Client: The target is a thioesterase domain-containing protein from Betaproteobacteria, with this sequence: MKHLQAELAQPKQDFFGTHIPLMQHLGLQTVSSTEQEVITFLPWQACNANSRADVHGGTLMAILDFTLSAAARAQRPGSGMATIDMNSQFLLPARGDVWFKAQCLYLEGDTAYCEGGGYDEKERLLVKAAATFRVVRGS

The starting antibody Fv is: VH: QVQLVQSGAEVKKPGASVKVSCKAFGYNFTIFAIHWVRQAPGQGLEWVGWISHNGRYTNYAQKFQGRVTMTRDTSISTAYMELSRLRSDDTAVYYCARLPPADGLLDIWGQGTMVTVSS VL: DIQMTQSPSSVSASVGDRVTIACRASESIDNKLNWYQQRPGKAPQLLIYAASTLQSGVPSRFSGSGSGTDFTLTINSLQPEDFATYYCQQSYGLPYTFGGGTKLEIK

Predicted starting complex, target first:
């Protein structure tokens, strides 16, 4: 029974080593995480769309928050990240599947600065974001 | 672990067609585009074209337009390039390569498939 | 199409030397410049993307610089395994285009 409980608690969704119910709910897929860059992928789904069938801006922001914070975590494995601020700019409609890419550009002490964006299949930049995170100690 | 494995070398006569396969291992094939690049013996690299992650879009270099078709089969994680009306100057190693999003970089390459076109 | 001009076409150098390879685009490509290494008989391997970002697993003796039209790949302290041909590639627009290559021969 312990083996089954561990499997149920652990492997349901793994977002670079963490369970994140919101990312699972949105249908996010993780692609890669390195010290240089983090990539995630969102397949288009009607449940994430606005009234024009574009991916909802709130969905894009939620995924950018995760993806940028994952870039910071790649610099400090094992740490958590608390969002201090995030700014997003929506440049083109997200009418299909979206790839997200983020980098941690600066990490000093307990503060990380990250940038990233979401891209369509033709590599057009749909949305961009910048964020700062607090490294959570003792995690 | 992540790799692209291509079909074996082919020898063709002028006017024939060739279909090269590129099978993906170790990653989710359905979320990455595939690009095809060729290299004639002793020459540099030349972009042939690409197919989107879901196969909905293709784009080919002008010199191959009308002669090349790129397809993919997600059920077997395999991409294909078919080049028709072969000429001797199509003799080259043909590579498939994976494109992650942004920056247009080709991060994983197949081993290459030699296609020789001779009378 | 964006033309990529690489120089020199070949260079001979000794182990431990510093080598630089230049790449020039026919128009501004911002930082959309990638560098590949191709060892004899092998597929190209990505070294550097976005002009200056090292691909994971690439030794720190490789570095890239430049933006706009002029780009440089530098190899500090050349090693025997660096004997290869190096290509730049622009990713600013389709069709992607490559430089003509620089063959690095070790004395």
């Amino acid at each position: 029974m312990k083996h089954l409980q561990a499997e149920l608690a652990q492997p349901k969704q793994d977002f670079f080593g963490t369970h994140i119910p919101l990312m699972q709910h949105l249908g996010l897929q993780t692609v890669s995480s390195t010290e240089q860059e983090v990539i995630t992928f969102l397949p288009w789904q009607a449940c994430n769309a606005n009234s024009r069938a574009d991916v909802h801006g709130g969905t894009l922001m939620a995924i950018l928050d995760f993806t940028l914070s994952a870039a910071a975590r790649a610099q400090r494995p094992g740490s958590g990240m608390a969002t201090i601020d995030m700014n997003s700019q929506f440049l083109l409609p997200a009418r299909g599947d979206v790839w997200f890419k983020a980098q941690c550009l600066y990490l000093e002490g307990d503060t990380a600065y990250c940038e990233g964006g979401g891209y369509d299949e033709k590599e057009r930049l749909l949305v961009k974001a910048a964020a700062t995170f607090r490294v959570v100690r003792g995690s | 672990q992540v790799q692209l494995v291509q079909s074996g070398a082919e020898v063709k006569k002028p006017g024939a067609s060739v279909k090269v396969s590129c099978k993906a291992f170790g990653y989710n094939f359905t979320i990455f585009a595939i690009h095809w690049v060729r290299q004639a013996p002793g020459q540099g690299l030349e972009w042939v074209g690409w197919i989107s992650h879901n196969g909905r879009y293709t784009n080919y270099a002008q010199k191959f337009q009308g002669r090349v078709t790129m397809t993919r089969d997600t059920s077997i994680s395999t991409a294909y390039m078919e080049l028709s009306r072969l000429r001797s100057d199509d003799t080259a190693v043909y590579y498939c390569a994976r494109l992650p999003p942004a920056d247009g970089l080709l991060d994983i390459w197949g081993q290459g498939t030699m296609v020789t076109v001779s009378s | 199409d964006i033309q990529m001009t690489q120089s020199p076409s070949s260079v001979s150098a000794s182990v431990g030397d510093r080598v630089t390879i230049a790449c020039r685009a026919s128009e501004s490509i911002d930082n959309k410049l990638n560098w590949y290494q191709q060892r004899p008989g092998k597929a190209p391997q990505l070294l550097i993307y976005a002009a200056s970002t090292l691909q994971s697993g690439v030794p720190s003796r490789f570095s890239g610089s430049g933006s706009g039209t002029d780009f440089t790949l530098t190899i500090n302290s050349l090693q025997p395994e660096d004997f290869a041909t190096y290509y730049c590639q622009q990713s600013y627009g389709l069709p992607y285009t490559f430089g003509g290559g620089t063959k690095l021969e070790i004395k």

Consultant: Every structure and binding outcome discussed here is a computational prediction, not a measurement.

Client: Numbering sequentially along each chain, heavy (HC) and light (LC), suppose we change LC framework tyrosine 49 to methionine. Which way does binding move?

Consultant: Downward, most likely. LC Tyr49 hydrogen-bonds to target Glu37, which a methionine side chain cannot do. The mutant complex cannot be modelled reliably, though, so that explanation is tentative.

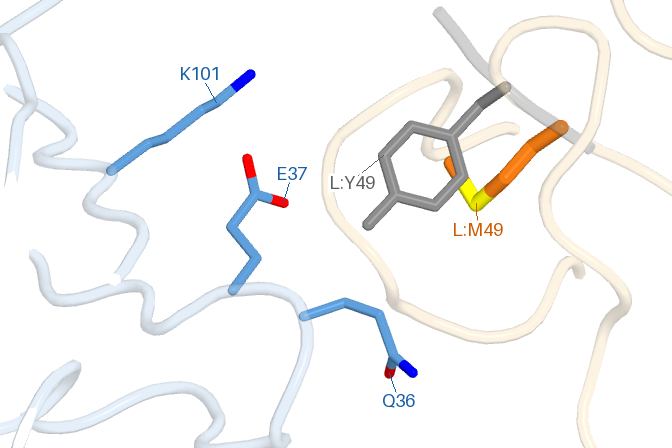
LC tyrosine 49 to methionine, with the old side chain gray, the new one orange, and target Gln36, Glu37 and Lys101 blue. These views use one predicted model apiece and draw its polar contacts as dashes; the description keeps to bonds found in a majority of the models.

Client: What is the expected outcome of HC histidine 53 to tyrosine, in CDR-H2?

Consultant: Likely impaired binding. HC His53 hydrogen-bonds to target Asp97 and rests against Trp99 and Glu121. A larger ring may not fit there, but the mutant's placement is too uncertain to tell.

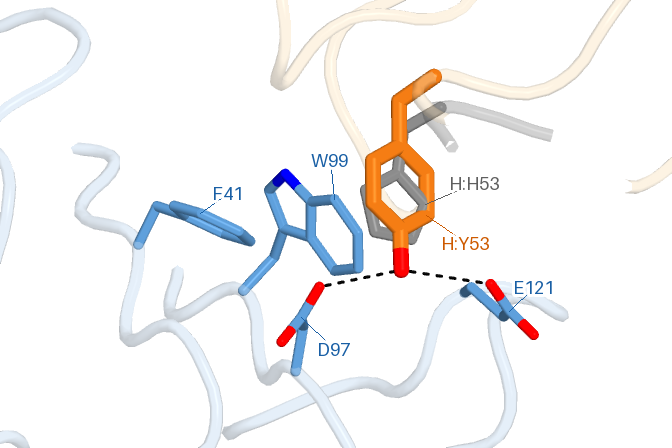
HC histidine 53 to tyrosine, near target Phe41, Asp97, Trp99 and Glu121.

Client: Could HC leucine 99 to arginine, in CDR-H3, give a tighter hold?

Consultant: Yes, a tighter hold is predicted. Leucine merely lies against target Glu123. Arginine keeps that contact, forms a salt bridge with it, and hydrogen-bonds to the backbone of target Glu121, so a positive charge seems to suit this acidic loop. The HC Ala102 backbone also bonds to Glu123, and HC Asp103 no longer sits near the like charge of target Glu37. This becomes the parent sequence.

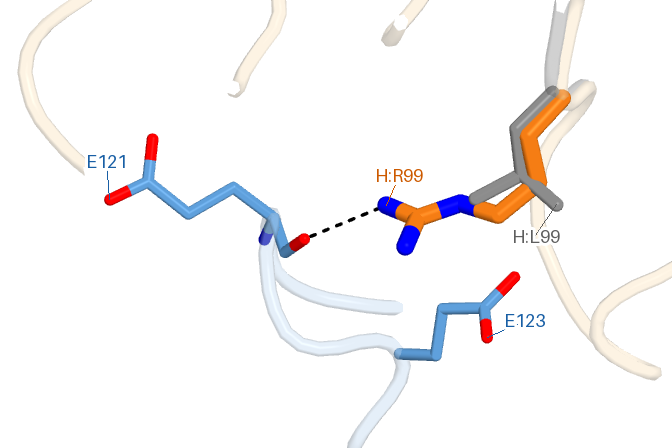
HC leucine 99 to arginine, beside target Glu121 and Glu123.

Client: Is binding increased, decreased or unchanged by LC tyrosine 49 to phenylalanine?

Consultant: Decreased, by prediction. Without its hydroxyl, the ring loses the hydrogen bond to target Glu37 and has no lasting contact, which suggests that the polar tip matters. HC Asp103 is also back near Glu37, and HC Ala102 loses its bond to target Glu123.

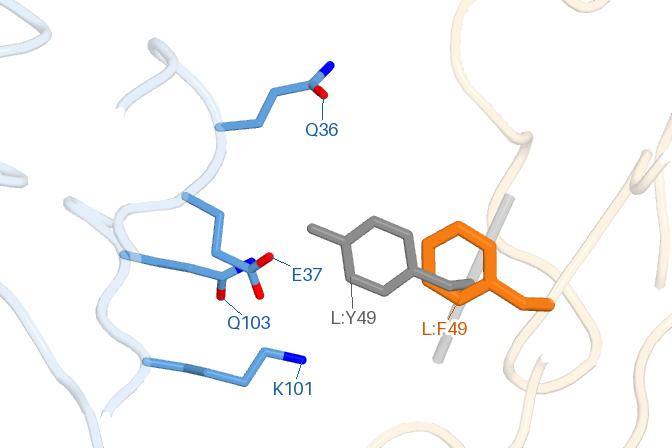
LC tyrosine 49 to phenylalanine, with target Gln36, Glu37, Lys101 and Gln103.

Client: Does HC proline 100 to methionine, in CDR-H3, improve recognition of the target?

Consultant: Yes, predicted recognition improves greatly. Proline only grazes target Ile39 and Glu123, and methionine grazes those and Ser32, so direct contacts hardly explain the gain. Nearby, packing is gained between HC Ala102 and target Lys101, and between LC Tyr49 and target Glu37, although HC Asp103 again approaches Glu37. Perhaps a long, flexible, nonpolar residue lets the loop settle better. The mutation joins HC Arg99 in the parent sequence.

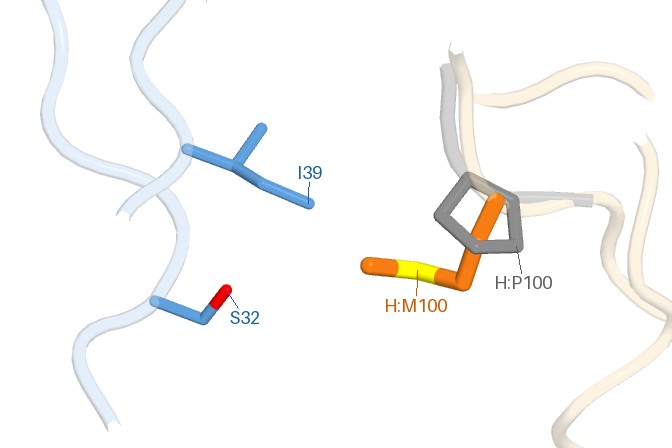
HC proline 100 to methionine, near target Ser32 and Ile39.

Client: If the next step takes HC methionine 100 to threonine, where does binding go?

Consultant: Sharply downward, most likely. Threonine brushes only target Glu123, giving up Ser32 and Ile39. LC Tyr49 also stops packing against target Glu37, as does LC Thr53 against target Gln36. Simply being free of proline appears insufficient; a short, branched side chain may support the surrounding interface poorly.

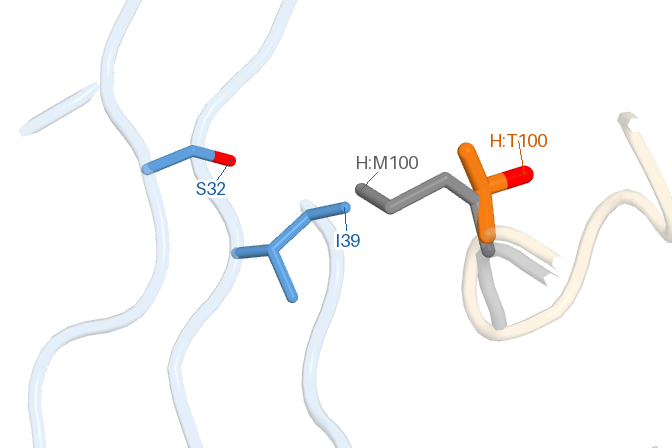
HC methionine 100 to threonine, near target Ser32 and Ile39.

Client: What should I expect from HC tyrosine 57 to tryptophan, in CDR-H2?

Consultant: Binding is likely comparable to the parent sequence. Either ring lies against target Glu121 and Lys122. Tryptophan adds a hydrogen bond to Glu121 without evident benefit, possibly because it only replaces a bond to water. Tyrosine stays.

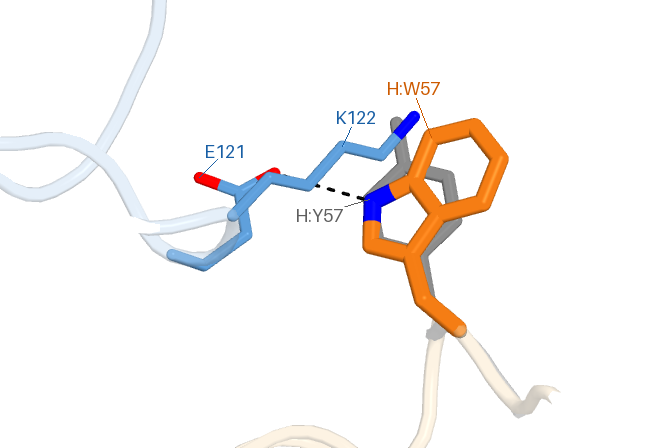
HC tyrosine 57 to tryptophan, beside target Glu121 and Lys122.

Client: Could HC aspartate 103 to proline, in CDR-H3, tighten the hold?

Consultant: No, the modelled hold is looser. Aspartate forms a salt bridge with target Lys101 while sitting near the negative target Glu37. Proline removes that repulsion but scarcely reaches Lys101. The bridge may be worth more than the repulsion costs, and proline could also constrain the loop.

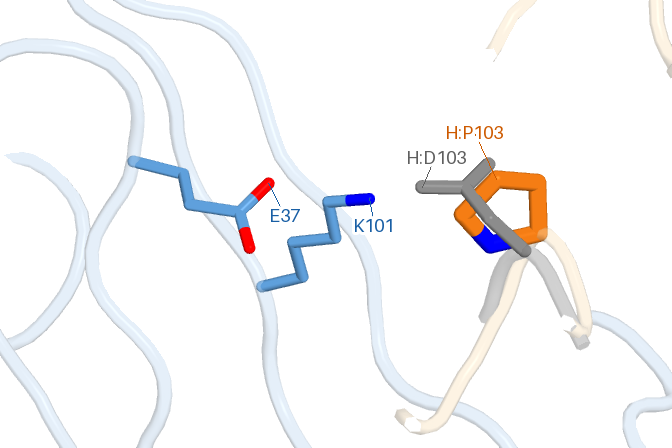
HC aspartate 103 to proline, with target Glu37 and Lys101.

Client: How would you classify the effect of HC methionine 100 to asparagine?

Consultant: Predicted binding is decreased. Asparagine packs against target Ile39, which methionine only skims, and the HC Ala102 backbone gains a hydrogen bond to target Lys101. But HC Arg99 loses its bond to target Glu121, HC Pro101 its packing with Ile39, and HC Ala102 its packing with Lys101. This position seems to act mainly through its neighbours, and methionine stays.

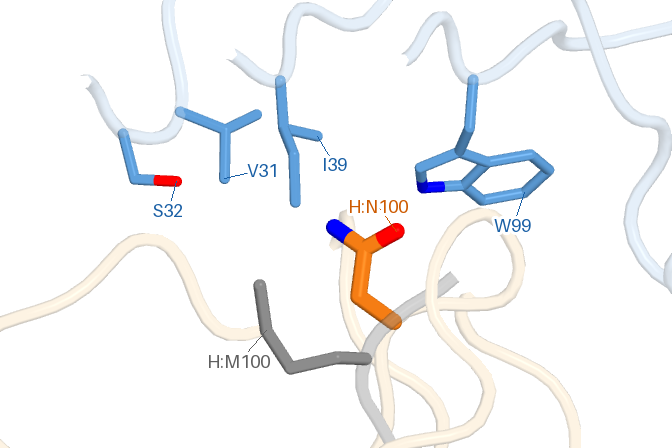
HC methionine 100 to asparagine, among target Val31, Ser32, Ile39 and Trp99.

Client: Does LC serine 91 to threonine, in CDR-L3, confer better recognition?

Consultant: No, computed recognition is about the same. Neither residue makes sustained contact with the target, so the added methyl group presumably has little to act on. Serine is retained.

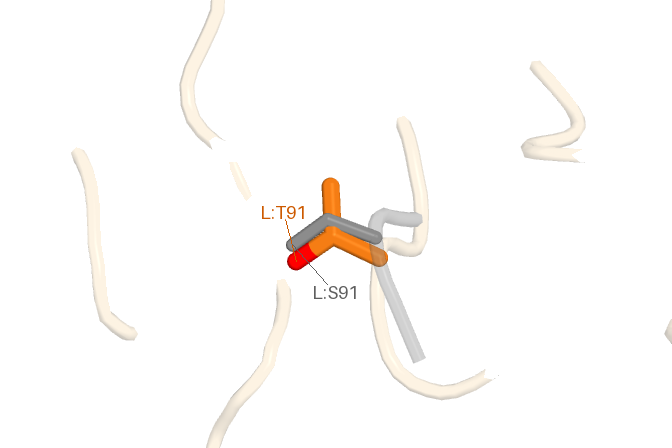
LC serine 91 to threonine, with no target residue close enough to draw.

Client: Suppose the parent sequence acquires HC leucine 105 to arginine, in CDR-H3. Which way does binding move?

Consultant: Upward, most likely. Leucine has no stable contact with the target, whereas arginine reaches target Glu37 and forms a salt bridge. That apparently outweighs both its closeness to the positive target Lys101 and the loss of a hydrogen bond between HC Asn28 and target Gln29. The mutation is carried forward with HC Arg99 and Met100.

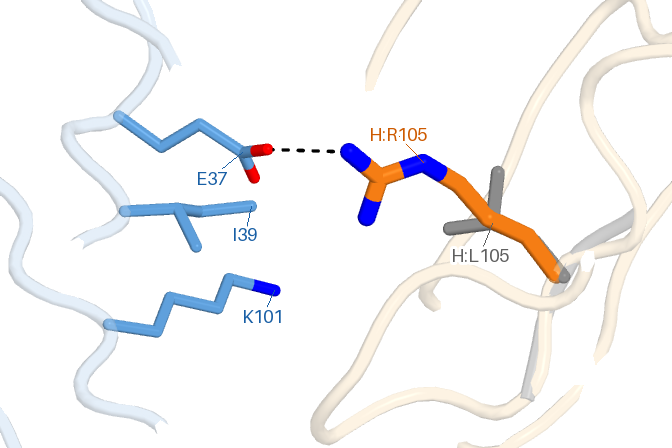
HC leucine 105 to arginine, near target Glu37, Ile39 and Lys101.

Client: What is the expected result of LC tyrosine 49 to arginine?

Consultant: Likely impaired binding relative to the parent sequence. Arginine trades tyrosine's hydrogen bond and packing with target Glu37 for a salt bridge, and comes near target Lys101. With HC Arg105 already there, the patch may be crowded with positive charge. LC Thr53 also loses target Gln36, and LC Tyr96 its hydrogen bond to target Glu123, although the HC Ala102 backbone gains one there.

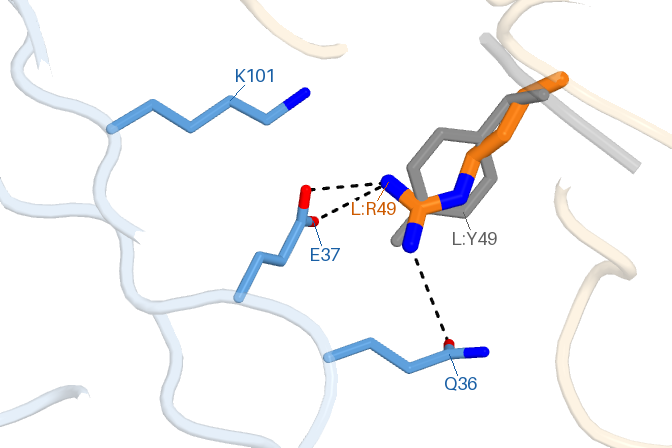
LC tyrosine 49 to arginine, with target Gln36, Glu37 and Lys101.

Client: Might HC glycine 104 to lysine, in CDR-H3, give a firmer hold?

Consultant: No, a looser hold is expected. The glycine backbone hydrogen-bonds to target Glu123. Lysine, despite its complementary charge, only lies against that glutamate, and LC Tyr96 loses its bond there too. HC Asn28 regains target Gln29 and HC Arg105 is no longer near target Lys101, but that does not appear to compensate. A side chain here probably disturbs the bonding around Glu123.

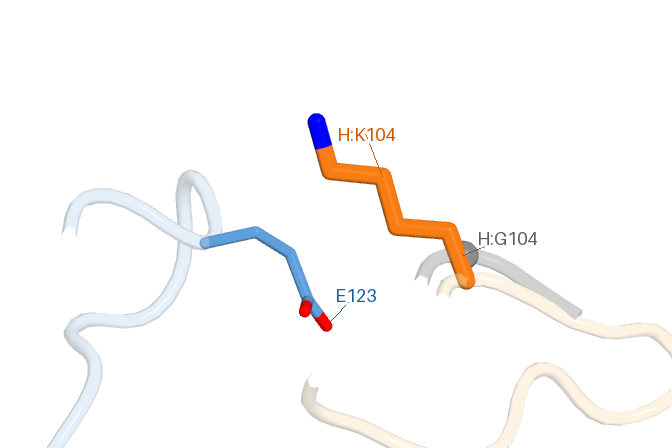
HC glycine 104 to lysine, beside target Glu123.

Client: Does LC tyrosine 96 to glycine, in CDR-L3, leave binding increased, decreased or unchanged?

Consultant: Decreased, in the prediction. Tyrosine hydrogen-bonds to target Glu123, while glycine has no side chain to reach it. The bonds from HC Arg99 to target Glu121 and from HC Gly104 to Glu123 also disappear, suggesting that the tyrosine helps hold this target loop against CDR-H3.

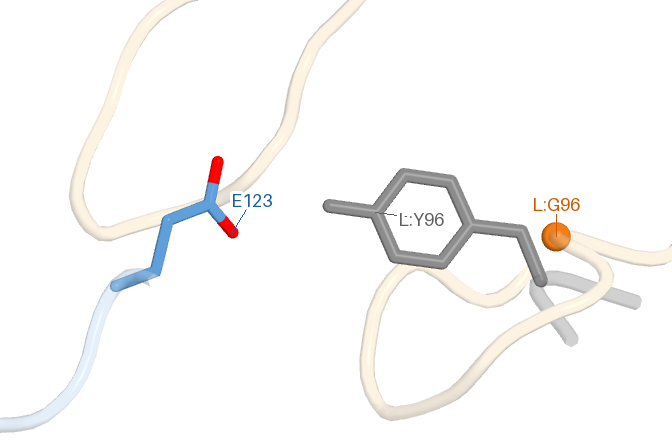
LC tyrosine 96 to glycine, beside target Glu123.

Client: Is recognition improved by HC isoleucine 31 to alanine, in CDR-H1?

Consultant: No, predicted recognition worsens greatly. Alanine keeps the backbone hydrogen bond to target Trp99 and the packing with Phe41, but loses Val31. Elsewhere, HC Tyr57 loses target Lys122 and LC Tyr96 its bond to target Glu123, though HC Asn28 regains target Gln29. Isoleucine's bulk seems to cover this hydrophobic patch and steady the wider interface.

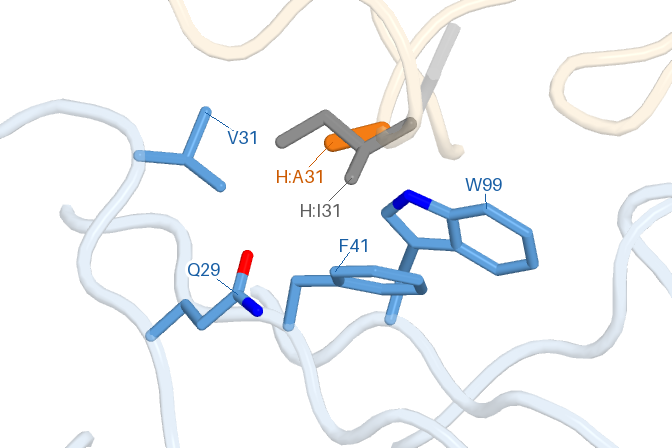
HC isoleucine 31 to alanine, among target Gln29, Val31, Phe41 and Trp99.

Client: Which variant ranks highest overall?

Consultant: The one combining HC leucine 99 to arginine, proline 100 to methionine and leucine 105 to arginine. It is predicted to bind far better than the starting design, and its interface is modelled with confidence. Its sequence is: VH: QVQLVQSGAEVKKPGASVKVSCKAFGYNFTIFAIHWVRQAPGQGLEWVGWISHNGRYTNYAQKFQGRVTMTRDTSISTAYMELSRLRSDDTAVYYCARRMPADGRLDIWGQGTMVTVSS VL: DIQMTQSPSSVSASVGDRVTIACRASESIDNKLNWYQQRPGKAPQLLIYAASTLQSGVPSRFSGSGSGTDFTLTINSLQPEDFATYYCQQSYGLPYTFGGGTKLEIK

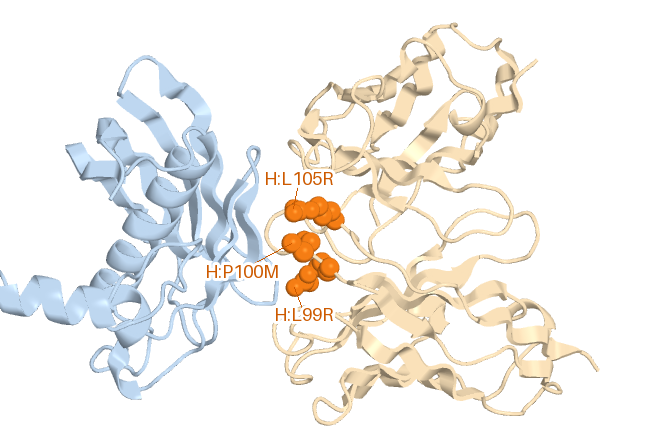
The whole final complex, with the target pale blue, the binder pale orange, and side chains that differ from the start as orange spheres.

Client: So what does this target want from a binder?

Consultant: The predictions favor nonpolar cover for the target's strand residues Val31, Ile39, Phe41 and Trp99. A bulky HC Ile31 supplies it, alongside HC Phe32 and Pro101, with HC His53 bonding to target Asp97 nearby. At HC 100, methionine fares best of the residues tried, despite little direct contact.

For the target loop from Glu121 to Glu123, they favor a positive HC Arg99, the bare backbone of HC Gly104 and a hydrogen-bonding LC Tyr96, with tyrosine or tryptophan at HC 57. Around target Glu37 and Lys101, they favor matched charges, HC Arg105 and Asp103 respectively, plus the hydroxyl-bearing ring of LC Tyr49.

They disfavor shrinking HC 31 or LC 96, tyrosine at HC 53, proline or short polar residues at HC 100, proline at HC 103, and methionine or phenylalanine at LC 49. Positive charge also needs the right location: lysine at HC 104 and arginine at LC 49 each meet a glutamate, yet displace existing hydrogen bonds and lower predicted binding.